Designing an antibody Fv against UPF0342 protein AXF21_01340

The target is UPF0342 protein AXF21_01340, with the sequence: MNVYDTAHNLANAIKESQEYKDYAALKEKIDANPELSGMMKDFESKQLDLQTRQMVGEEVTEDAQKTVQELYAIVMKDPSAAAYLQAQMRFSIMMNDVYKILGDAMGIGNPQ

The starting Fv, its heavy (H:) and light (L:) chains each numbered sequentially, is: VH: EVTLKESGPALVKPTQTLTLTCTFSGFSLDTPGGGVGWIRQPPGKALEWLANILSNDGKGYNPSLKNRLTISKDTSKNQVVLTMTNMDPVDTATYYCARANSIAPLVWGQGTMVTVSS VL: DIQMTQSPSSLSASVGDRVTITCLASEDIGTPPAWYQQKPGKAPKLLIYATDRLLSGVPSRFSGSGSGTDYTLTISSLQPEDFATYYCQQMWGWIATFGGGTKVEIK

Modelled complex:
């Protein structure tokens, strides 16, 4: 059994999954609309910034929280953007499950 | 205030297993999007990432050390544990734990020096 | 895998000098980098994340820039307290890679 052939088979299975197909199609649709793509990137960037500053222990201003909430509300008015965020979450869950399966199968995870 | 503190033996003999505990406060690993990682630094040398564990129990390991490392968490105790097998004098280093997100280790513990010698 | 090549490995400069540290990623697949300051005997301290975003309490003389594989940390007017070793760092798939470090010495 060739590990690299098996890894390619897994990558192909991921690409054939509904989770990946939904995510990839919606990402292309978002990217094809410059205004929506720009707003999505701005939202994602500000959300990451808010999360990072909270995690380092900085107080998050009410203005910063309001900005992220307002961008989220604007983005969510577009059905494609709303669908994209849901598809991104489902794909992330699947990838975490794949990562956990690989870790458990190789016996490098924690004994429980 | 977010703090992390490493604990474990200061001296380990070659071939023994090292177990390090990271005890943290000011946050919980129940919150999505974050994790705790381990980084080491040999004296006078660069930083080297070892492993991390996420709130969803996802785990990552340095590929060059993969077969030697195990990471786990106890969310109720605010602890993360790293186990490293078959210790060698080249593994002598200061070991740090850190709160991390998907882009960086963000808040670091003070570190604990581990010396591997006979 | 991402390899981070940091240069120079050390430098010596006077108070008030402009200092530039570069970090070269082997591939353009990593996260926008973070920069750390480490003083002797201390843990690293995060200065900048996502290429150019300063944390609160970090002096404005520190700045980050770059794109693709080429990134830069700049100290616009070096101060005595800036004596330290600086590291760049990127992440790919929750795998962290650090640069080799740049030791900054004040004349």
């Amino acid at each position: 059994m060739n590990v690299y052939d098996t890894a390619h088979n897994l990558a192909n299975a991921i690409k054939e999954s509904q989770e990946y197909k939904d995510y990839a199609a919606l990402k292309e649709k978002i990217d094809a609309n410059p205004e929506l793509s720009g707003m999505m990137k701005d939202f994602e960037s500000k959300q990451l910034d808010l999360q990072t500053r909270q995690m380092v222990g900085e107080e998050v201003t009410e203005d910063a929280q309001k900005t992220v909430q307002e961008l989220y509300a604007i983005v969510m008015k577009d059905p494609s953007a709303a669908a994209y965020l849901q598809a991104q979450m489902r794909f992330s869950i699947m990838m975490n499950d794949v990562y956990k399966i690989l870790g458990d199968a190789m016996g490098i995870g924690n004994p429980q | 205030e977010v703090t992390l503190k490493e604990s474990g033996p200061a001296l380990v003999k070659p071939t023994q297993t090292l177990t390090l505990t990271c005890t943290f406060s000011g946050f919980s690993l129940d919150t999505p999007g974050g994790g705790v990682g381990w980084i080491r630094q040999p004296p006078g040398k660069a930083l080297e990432w070892l492993a991390n564990i996420l709130s969803n129990d996802g785990k990552g390991y340095n590929p060059s050390l993969k077969n030697r490392l195990t990471i786990s968490k106890d969310t109720s105790k605010n602890q993360v544990v790293l186990t490293m097998t078959n210790m060698d004098p080249v593994d002598t280093a200061t070991y740090y734990c850190a709160r991390a997100n998907s882009i960086a280790p963000l808040v670091w513990g003070q570190g604990t020096m581990v010396t591997v010698s006979s | 895998d991402i390899q981070m090549t940091q240069s120079p490995s050390s430098l010596s400069a006077s108070v008030g000098d402009r200092v530039t540290i570069t970090c070269l990623a082997s591939e353009d697949i990593g996260t926008p980098p973070a920069w750390y300051q480490q003083k002797p005997g201390k843990a690293p301290k995060l200065l900048i994340y996502a290429t150019d975003r300063l944390l609160s309490g970090v002096p404005s003389r520190f700045s980050g820039s770059g794109s693709g594989t080429d990134y830069t940390l700049t100290i616009s007017s070096l101060q005595p307290e800036d004596f330290a070793t600086y590291y760049c760092q990127q992440m790919w798939g929750w795998i962290a890679t650090f640069g080799g470090g740049t030791k900054v010495e004040i004349k």

All structures and binding changes here are computed predictions, and none has been measured.

The first step is H:P32→N + H:N101→P. This mutant is predicted to bind far less avidly than the parent sequence, meaning the best design so far, here the starting Fv. In the parent, H:N101 in CDR-H3 hydrogen-bonds to target T52 and lies against target M55, while H:P32 in CDR-H1 has no lasting contact. The variant cannot be placed reliably on the target, so its contacts are unknown. Proline removes the side-chain amide and restricts the backbone, which could explain the loss, but either change may contribute. Neither is kept.

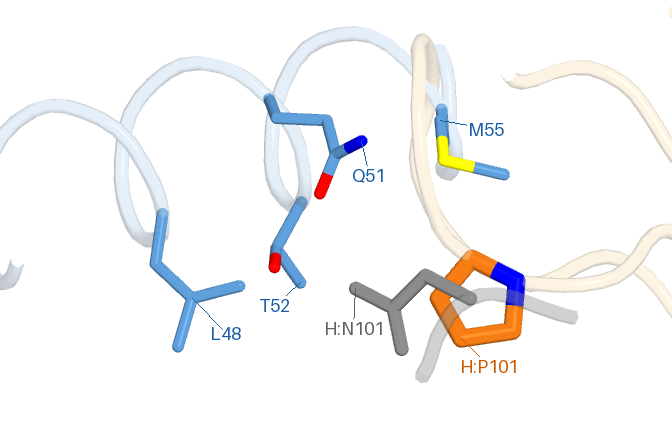
H:N101→P overlaid on the parent's pose near target L48, Q51, T52 and M55, with the old side chain gray, the new one orange and target residues blue. In every panel, a dashed line is a polar contact in that particular model; the text counts only contacts that most of the models share.

Next comes H:G58→E + H:A100→V, whose predicted affinity is higher than that of the parent sequence. H:G58 in CDR-H2 has no stable contact, whereas the glutamate reaches target Y99 and rests against it. In CDR-H3, H:V100 only grazes target M55, as the alanine does. The Fv also shifts, so that H:N56 meets and hydrogen-bonds to target N96, and L:Y49 settles against target D49. The new CDR-H2 foothold is a plausible cause, although the valine may help indirectly. Both changes enter the parent sequence.

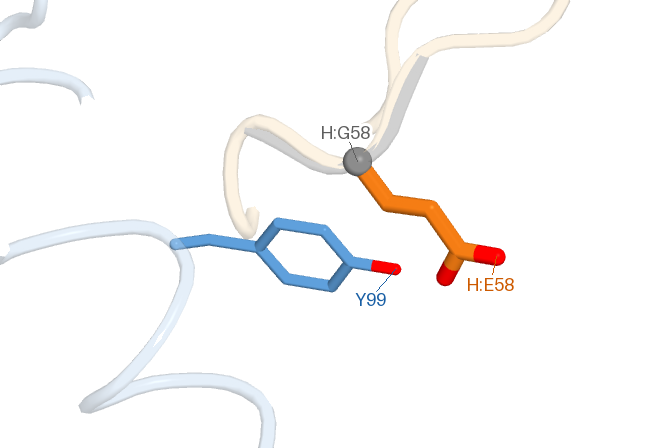
H:G58→E beside target Y99, with the earlier binder overlaid on the variant's pose.

For H:R99→Y + H:N101→K, the computed outcome against the parent sequence is strongly negative for binding. H:R99 in CDR-H3 lies along target M55 and hydrogen-bonds to its backbone, and H:N101 touches the same methionine while bonding to target T52. No dependable arrangement emerges for the variant. Tyrosine and lysine can both donate hydrogen bonds, but their different reach and shape probably fit this site poorly. The pair is dropped.

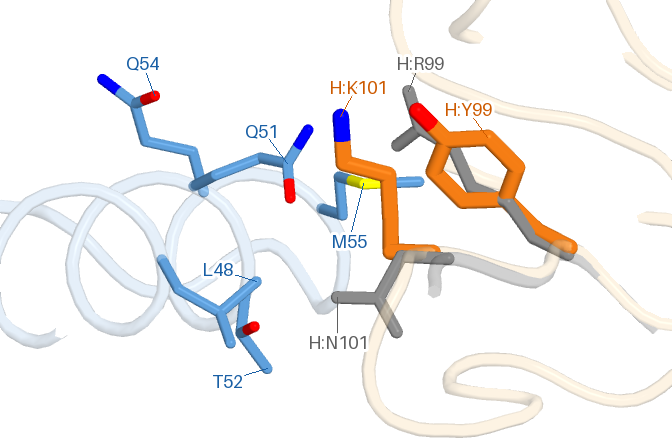
H:R99→Y + H:N101→K overlaid on the parent's pose near target Q51, T52, Q54 and M55.

With H:N56→M + H:R99→I, predicted binding worsens greatly. Two nonpolar side chains replace the groups that hydrogen-bond to target N96 and to the backbone of target M55. The variant's position is uncertain, so we can only infer that removing polar anchors from two separate patches is costly. The parent sequence stands.

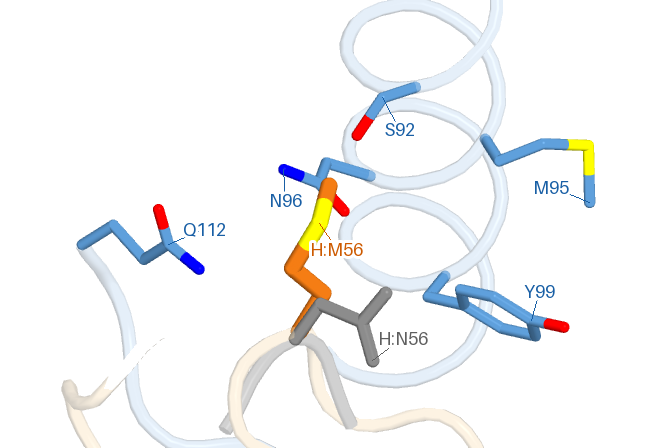
H:N56→M overlaid on the parent's pose near target M95, N96 and Y99.

The H:R99→G + H:L106→P mutant is expected to bind much less avidly than the parent sequence. H:L106 in CDR-H3 covers target T52, M55 and V56, next to where H:R99 holds M55. Glycine removes one side chain entirely, and proline shortens the other and may bend the loop. Both could undo this patch, though there is no trustworthy model of the complex to show it. Both are discarded.

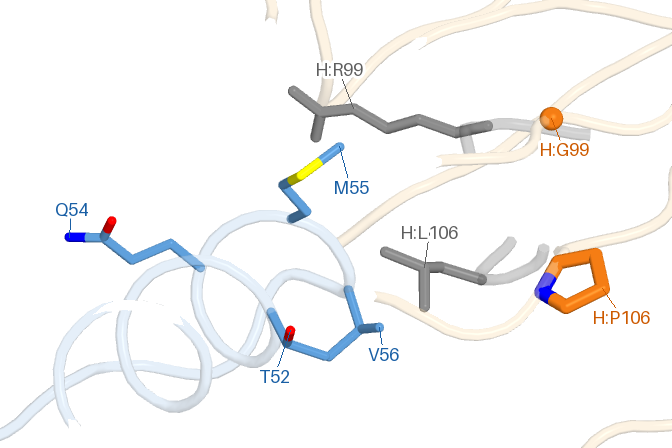
H:R99→G + H:L106→P overlaid on the parent's pose near target T52, Q54, M55 and V56.

The H:G33→T + H:D57→H variant's modelled affinity seems about the same as the parent's. In CDR-H1, the backbone hydrogen bond from H:G33 to target Q51 gives way to packing by threonine. In CDR-H2, H:D57 has no persistent partner, but histidine there touches target Y99, K100 and N110. Meanwhile H:N56 loses its hydrogen bond to target N96. Gains and losses may cancel, a reminder that touching more of the target need not help. The changes are not carried forward.

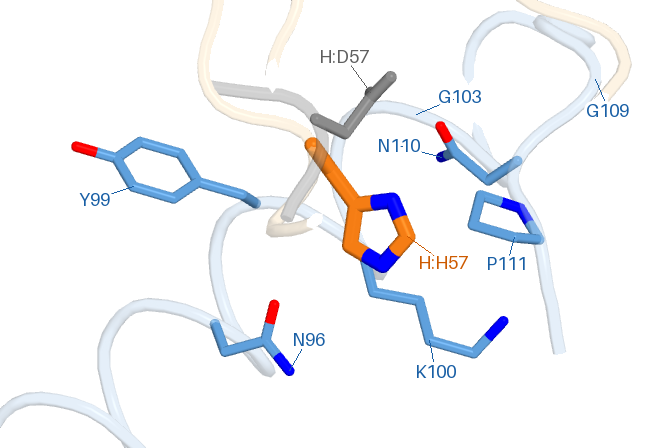
H:D57→H among target N96, Y99, K100 and N110.

Computing H:S102→I + H:I103→G against the parent sequence gives a sharply negative result for binding. In the parent's CDR-H3, H:I103 sits against target L48, which H:S102 only brushes. The pair effectively moves the isoleucine back one position, and the variant finds no well-defined placement. Presumably the hydrophobic contact depends on exactly where the side chain projects, or the glycine loosens the loop. We keep the parent.

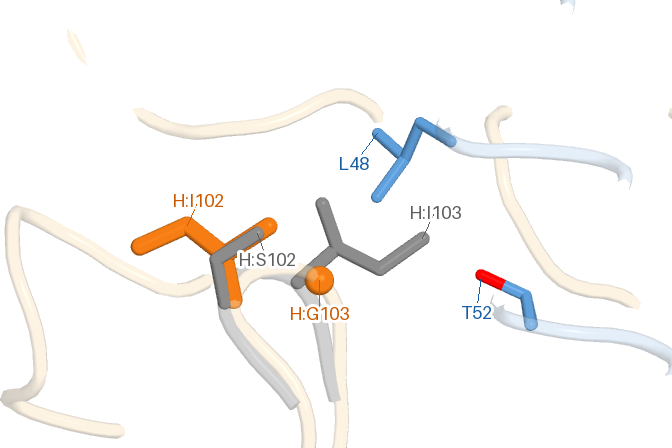
H:S102→I + H:I103→G overlaid on the parent's pose near target L48 and T52.

Now consider H:P105→F + L:R53→K: predicted binding improves. Neither proline nor phenylalanine at H:105 in CDR-H3 makes a sustained target contact. L:R53 in CDR-L2 hydrogen-bonds to target S45 and forms a salt bridge with target D49, whereas the lysine only skims target D49 and R53. H:L106 also loses contact with target T52. These contacts do not explain the gain. An effect on the shape of CDR-H3 is possible, but the two changes are not separated. Both join the parent sequence.

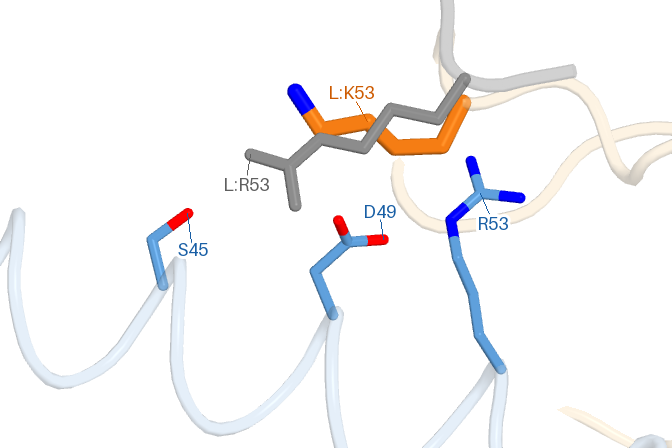
L:R53→K beside target S45, D49 and R53.

The H:K59→H mutant is predicted to bind more avidly than the parent sequence. The lysine in CDR-H2 has no settled contact, while histidine lies against target I108. Framework residue H:S72 now meets I108 too, and H:D57 gains a salt bridge with target K100 and contact with target G103. Because this change comes alone, it can take the credit. A compact, mostly neutral ring probably suits a hydrophobic isoleucine better than a flexible, charged lysine does, and may help its neighbours seat. The histidine is carried forward.

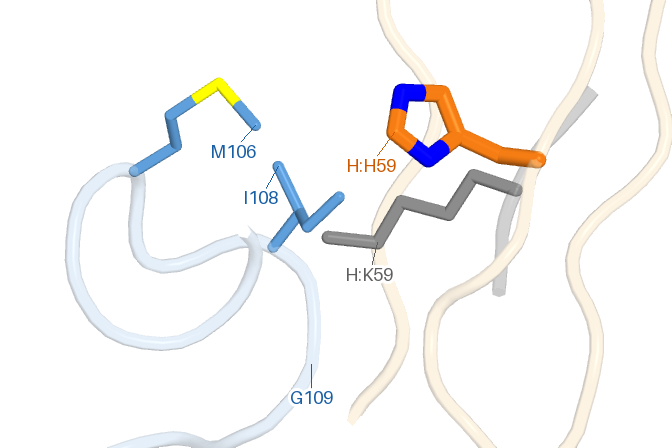
H:K59→H beside target M106, I108 and G109.

For H:L106→T, the computed affinity appears lower than that of the parent sequence. Threonine still touches target M55 and V56, but it is smaller and more polar than leucine, so it likely covers these hydrophobic side chains less well. Farther away, H:D57 loses contact with target G103. The leucine stays.

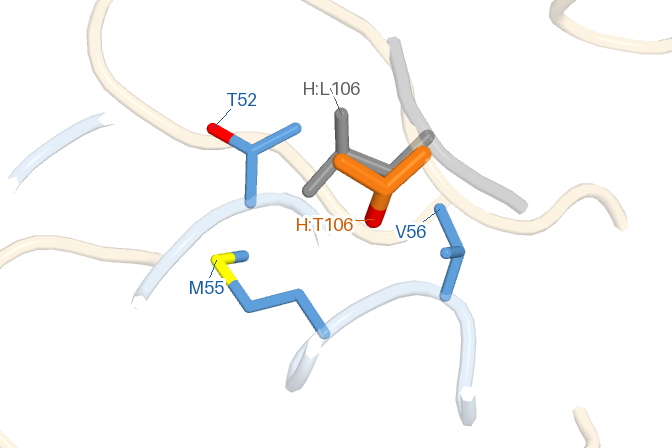
H:L106→T beside target T52, M55 and V56.

Set against the parent sequence, H:R99→F + L:K53→N is computed to be very unfavourable for binding. Phenylalanine keeps contact with target M55 but cannot make the arginine's hydrogen bond to its backbone. L:N53 remains as marginal as the lysine near target D49 and R53. Elsewhere, L:Y49 gains a hydrogen bond to the backbone of target D49, and L:L55 comes away from target V56. The result suggests that packing alone is insufficient at H:99, although the light-chain change may share the blame. Neither is adopted.

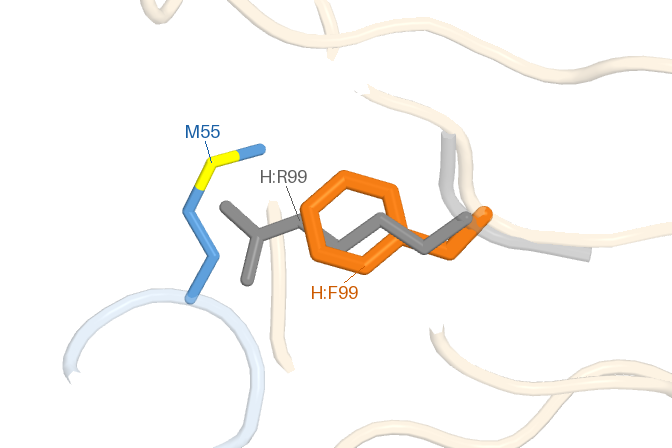
H:R99→F beside target M55.

The next step is H:E58→D + L:Y49→F, and predicted binding worsens markedly. In the current parent, H:E58 both touches target Y99 and hydrogen-bonds to it. Aspartate, one carbon shorter, keeps only the packing. Likewise, phenylalanine at framework position L:49 stays against target D49, T52 and R53 but lacks the hydroxyl that bonds to D49 and R53. H:D57 draws away from target G103 and the like-charged D104, and H:S72 leaves target I108. Two conservative changes thus each remove hydrogen bonding, a likely cause of the drop, though their shares are unknown. The parent is retained.

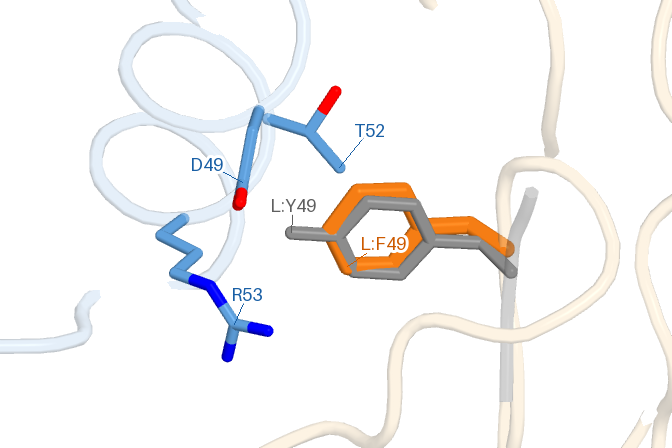
L:Y49→F beside target D49, T52 and R53.

The H:G33→S mutant is expected to bind about as the parent sequence does. By now H:G33 makes only glancing contact with target Q51, and serine makes similarly faint contact with target Q51 and M55. There seems to be room for a small side chain here but little for it to gain, consistent with the earlier threonine variant. Glycine remains.

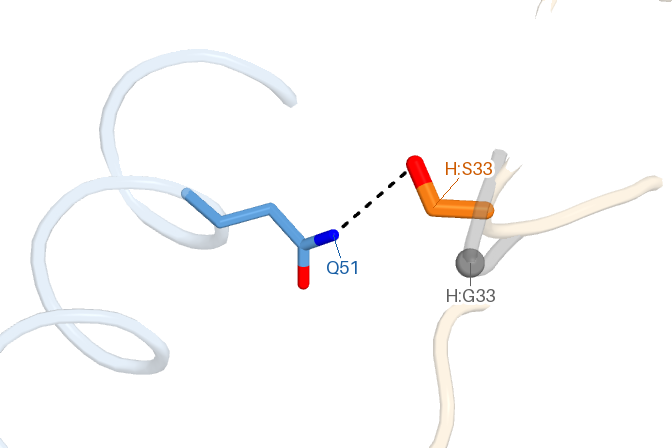
H:G33→S beside target Q51.

The H:R99→V + L:L55→Q variant's predicted affinity is far lower than the parent's. Valine cannot supply the arginine's hydrogen bond to target M55, and glutamine puts a polar group where L:L55 in CDR-L2 rests on target V56. The complex is too uncertain to read new contacts from, but both changes plausibly disturb the same small patch. They are set aside.

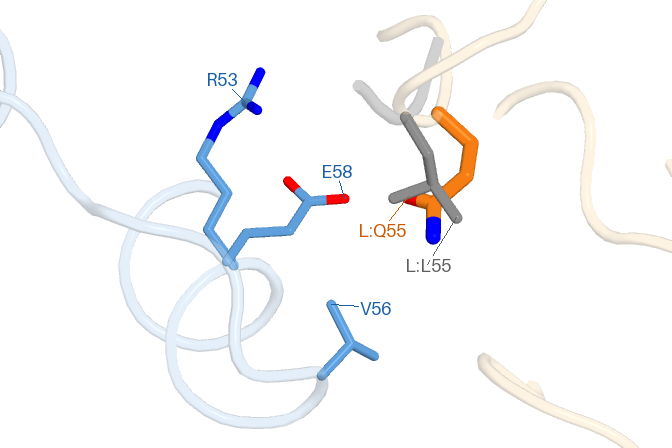
L:L55→Q overlaid on the parent's pose near target R53, V56 and E58.

For H:I103→N + L:Y49→H, the computed comparison with the parent sequence is heavily negative for binding. Asparagine still reaches target L48, but offers a polar amide to a hydrophobic partner. Histidine keeps the hydrogen bond to target D49 and the packing against D49 and T52, yet loses the tyrosine's hold on target R53, perhaps because it is shorter. Either defect could matter, and the parent is unchanged.

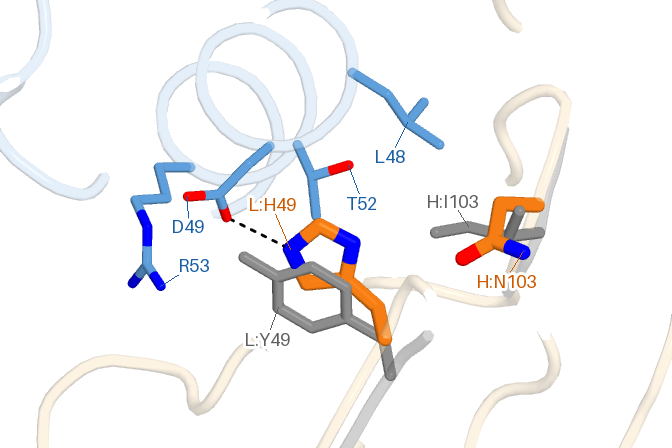
H:I103→N + L:Y49→H among target L48, D49, T52 and R53.

Turning to H:E58→G + L:I29→F, modelled binding falls steeply. Returning H:58 to glycine removes its hydrogen bond and packing with target Y99. The Fv shifts, H:D57 leaves target G103, and framework residue H:K73 loses both its backbone hydrogen bond with target I108 and its contact with target G109. Position L:29 in CDR-L1 has no regular target contact before or after. This supports the idea that the glutamate steadies this side of the interface, though an indirect effect of the phenylalanine is not excluded. Neither change is kept.

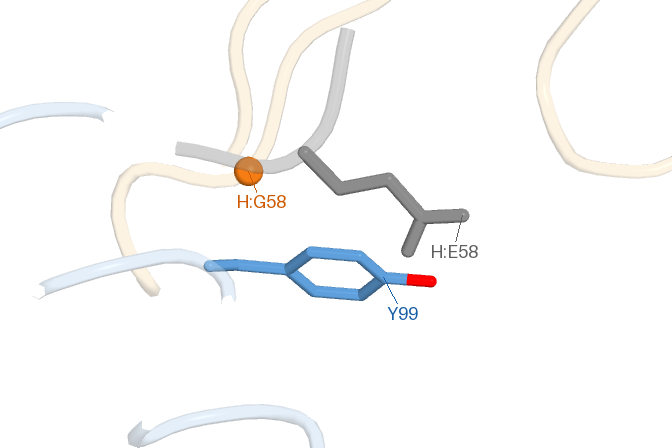
H:E58→G beside target Y99.

The H:G34→V mutant is predicted to bind less avidly than the parent sequence. H:G34 in CDR-H1 hardly reaches target M55, and valine makes fuller contact, so the contacts alone do not account for the decline. A branched side chain may crowd a methionine already surrounded by CDR-H3, or strain a backbone suited to glycine. The glycine is retained.

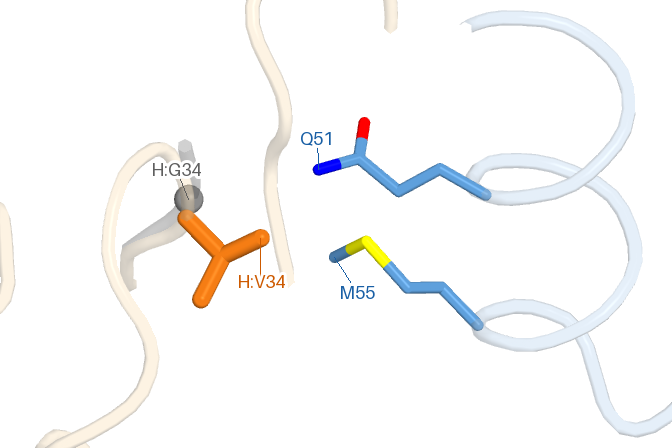
H:G34→V beside target Q51 and M55.

With H:N56→Y, the modelled affinity seems much lower than that of the parent sequence. Tyrosine still touches target N96 but no longer hydrogen-bonds to it. Its neighbour H:D57 also loses the salt bridge with target K100 and the contact with target G103. The small amide probably has the right reach for N96, while the bulky ring unseats this part of CDR-H2. The change is not taken up.

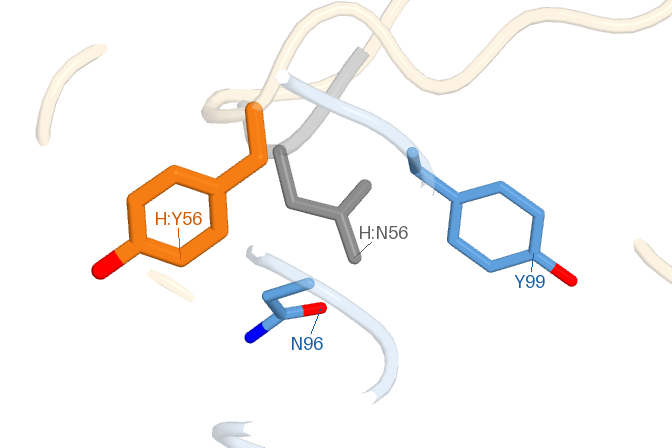
H:N56→Y beside target N96 and Y99.

The best design overall carries H:G58→E + H:K59→H + H:A100→V + H:P105→F + L:R53→K. It is predicted to bind far better than the starting Fv, with moderate confidence in the modelled interface. Its sequence is: VH: EVTLKESGPALVKPTQTLTLTCTFSGFSLDTPGGGVGWIRQPPGKALEWLANILSNDEHGYNPSLKNRLTISKDTSKNQVVLTMTNMDPVDTATYYCARVNSIAFLVWGQGTMVTVSS VL: DIQMTQSPSSLSASVGDRVTITCLASEDIGTPPAWYQQKPGKAPKLLIYATDKLLSGVPSRFSGSGSGTDYTLTISSLQPEDFATYYCQQMWGWIATFGGGTKVEIK

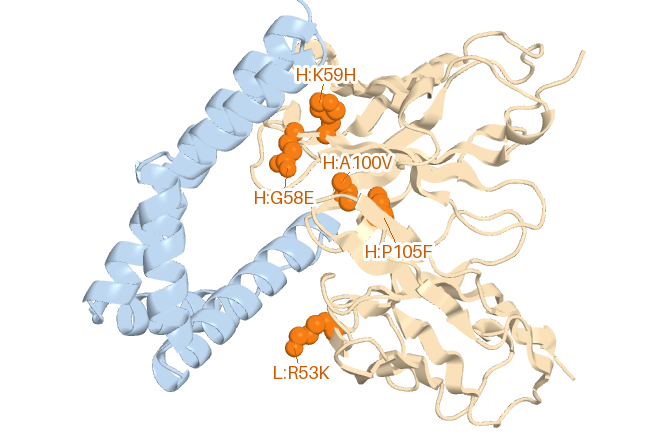
The whole final complex, with the target pale blue, the binder pale orange and side chains that differ from the start as orange spheres.

The predictions favour a binder that holds two regions of this target. The first is the helical stretch from target L48 to V56, with the loop residue E58 just beyond. Here they favour aliphatic side chains on the hydrophobic residues: H:I103 on target L48, H:L106 on target M55 and V56, and H:V107 and L:L55 on target V56. Around these sit side chains that both pack and hydrogen-bond: H:R99 at target M55, H:N101 at target T52 and M55, and L:Y49 at target D49 and R53. Much of that evidence comes from paired changes. H:V107 is untested, as are L:L54 and L:S56, which bond to target R53 and E58 respectively.

The second region runs from target N96 to P111 and meets CDR-H2 and the heavy framework from H:S72 to H:D74. The favoured arrangement has a small amide at H:56 for target N96, an acid with glutamate's reach at H:58 for target Y99, and a histidine at H:59 for target I108, with H:D57 pairing with target K100. The predictions argue against trading these hydrogen bonds for packing alone, making the hydrophobic contacts polar, putting glycine or proline at the contacting positions of CDR-H3, or adding bulk at H:34 or H:56.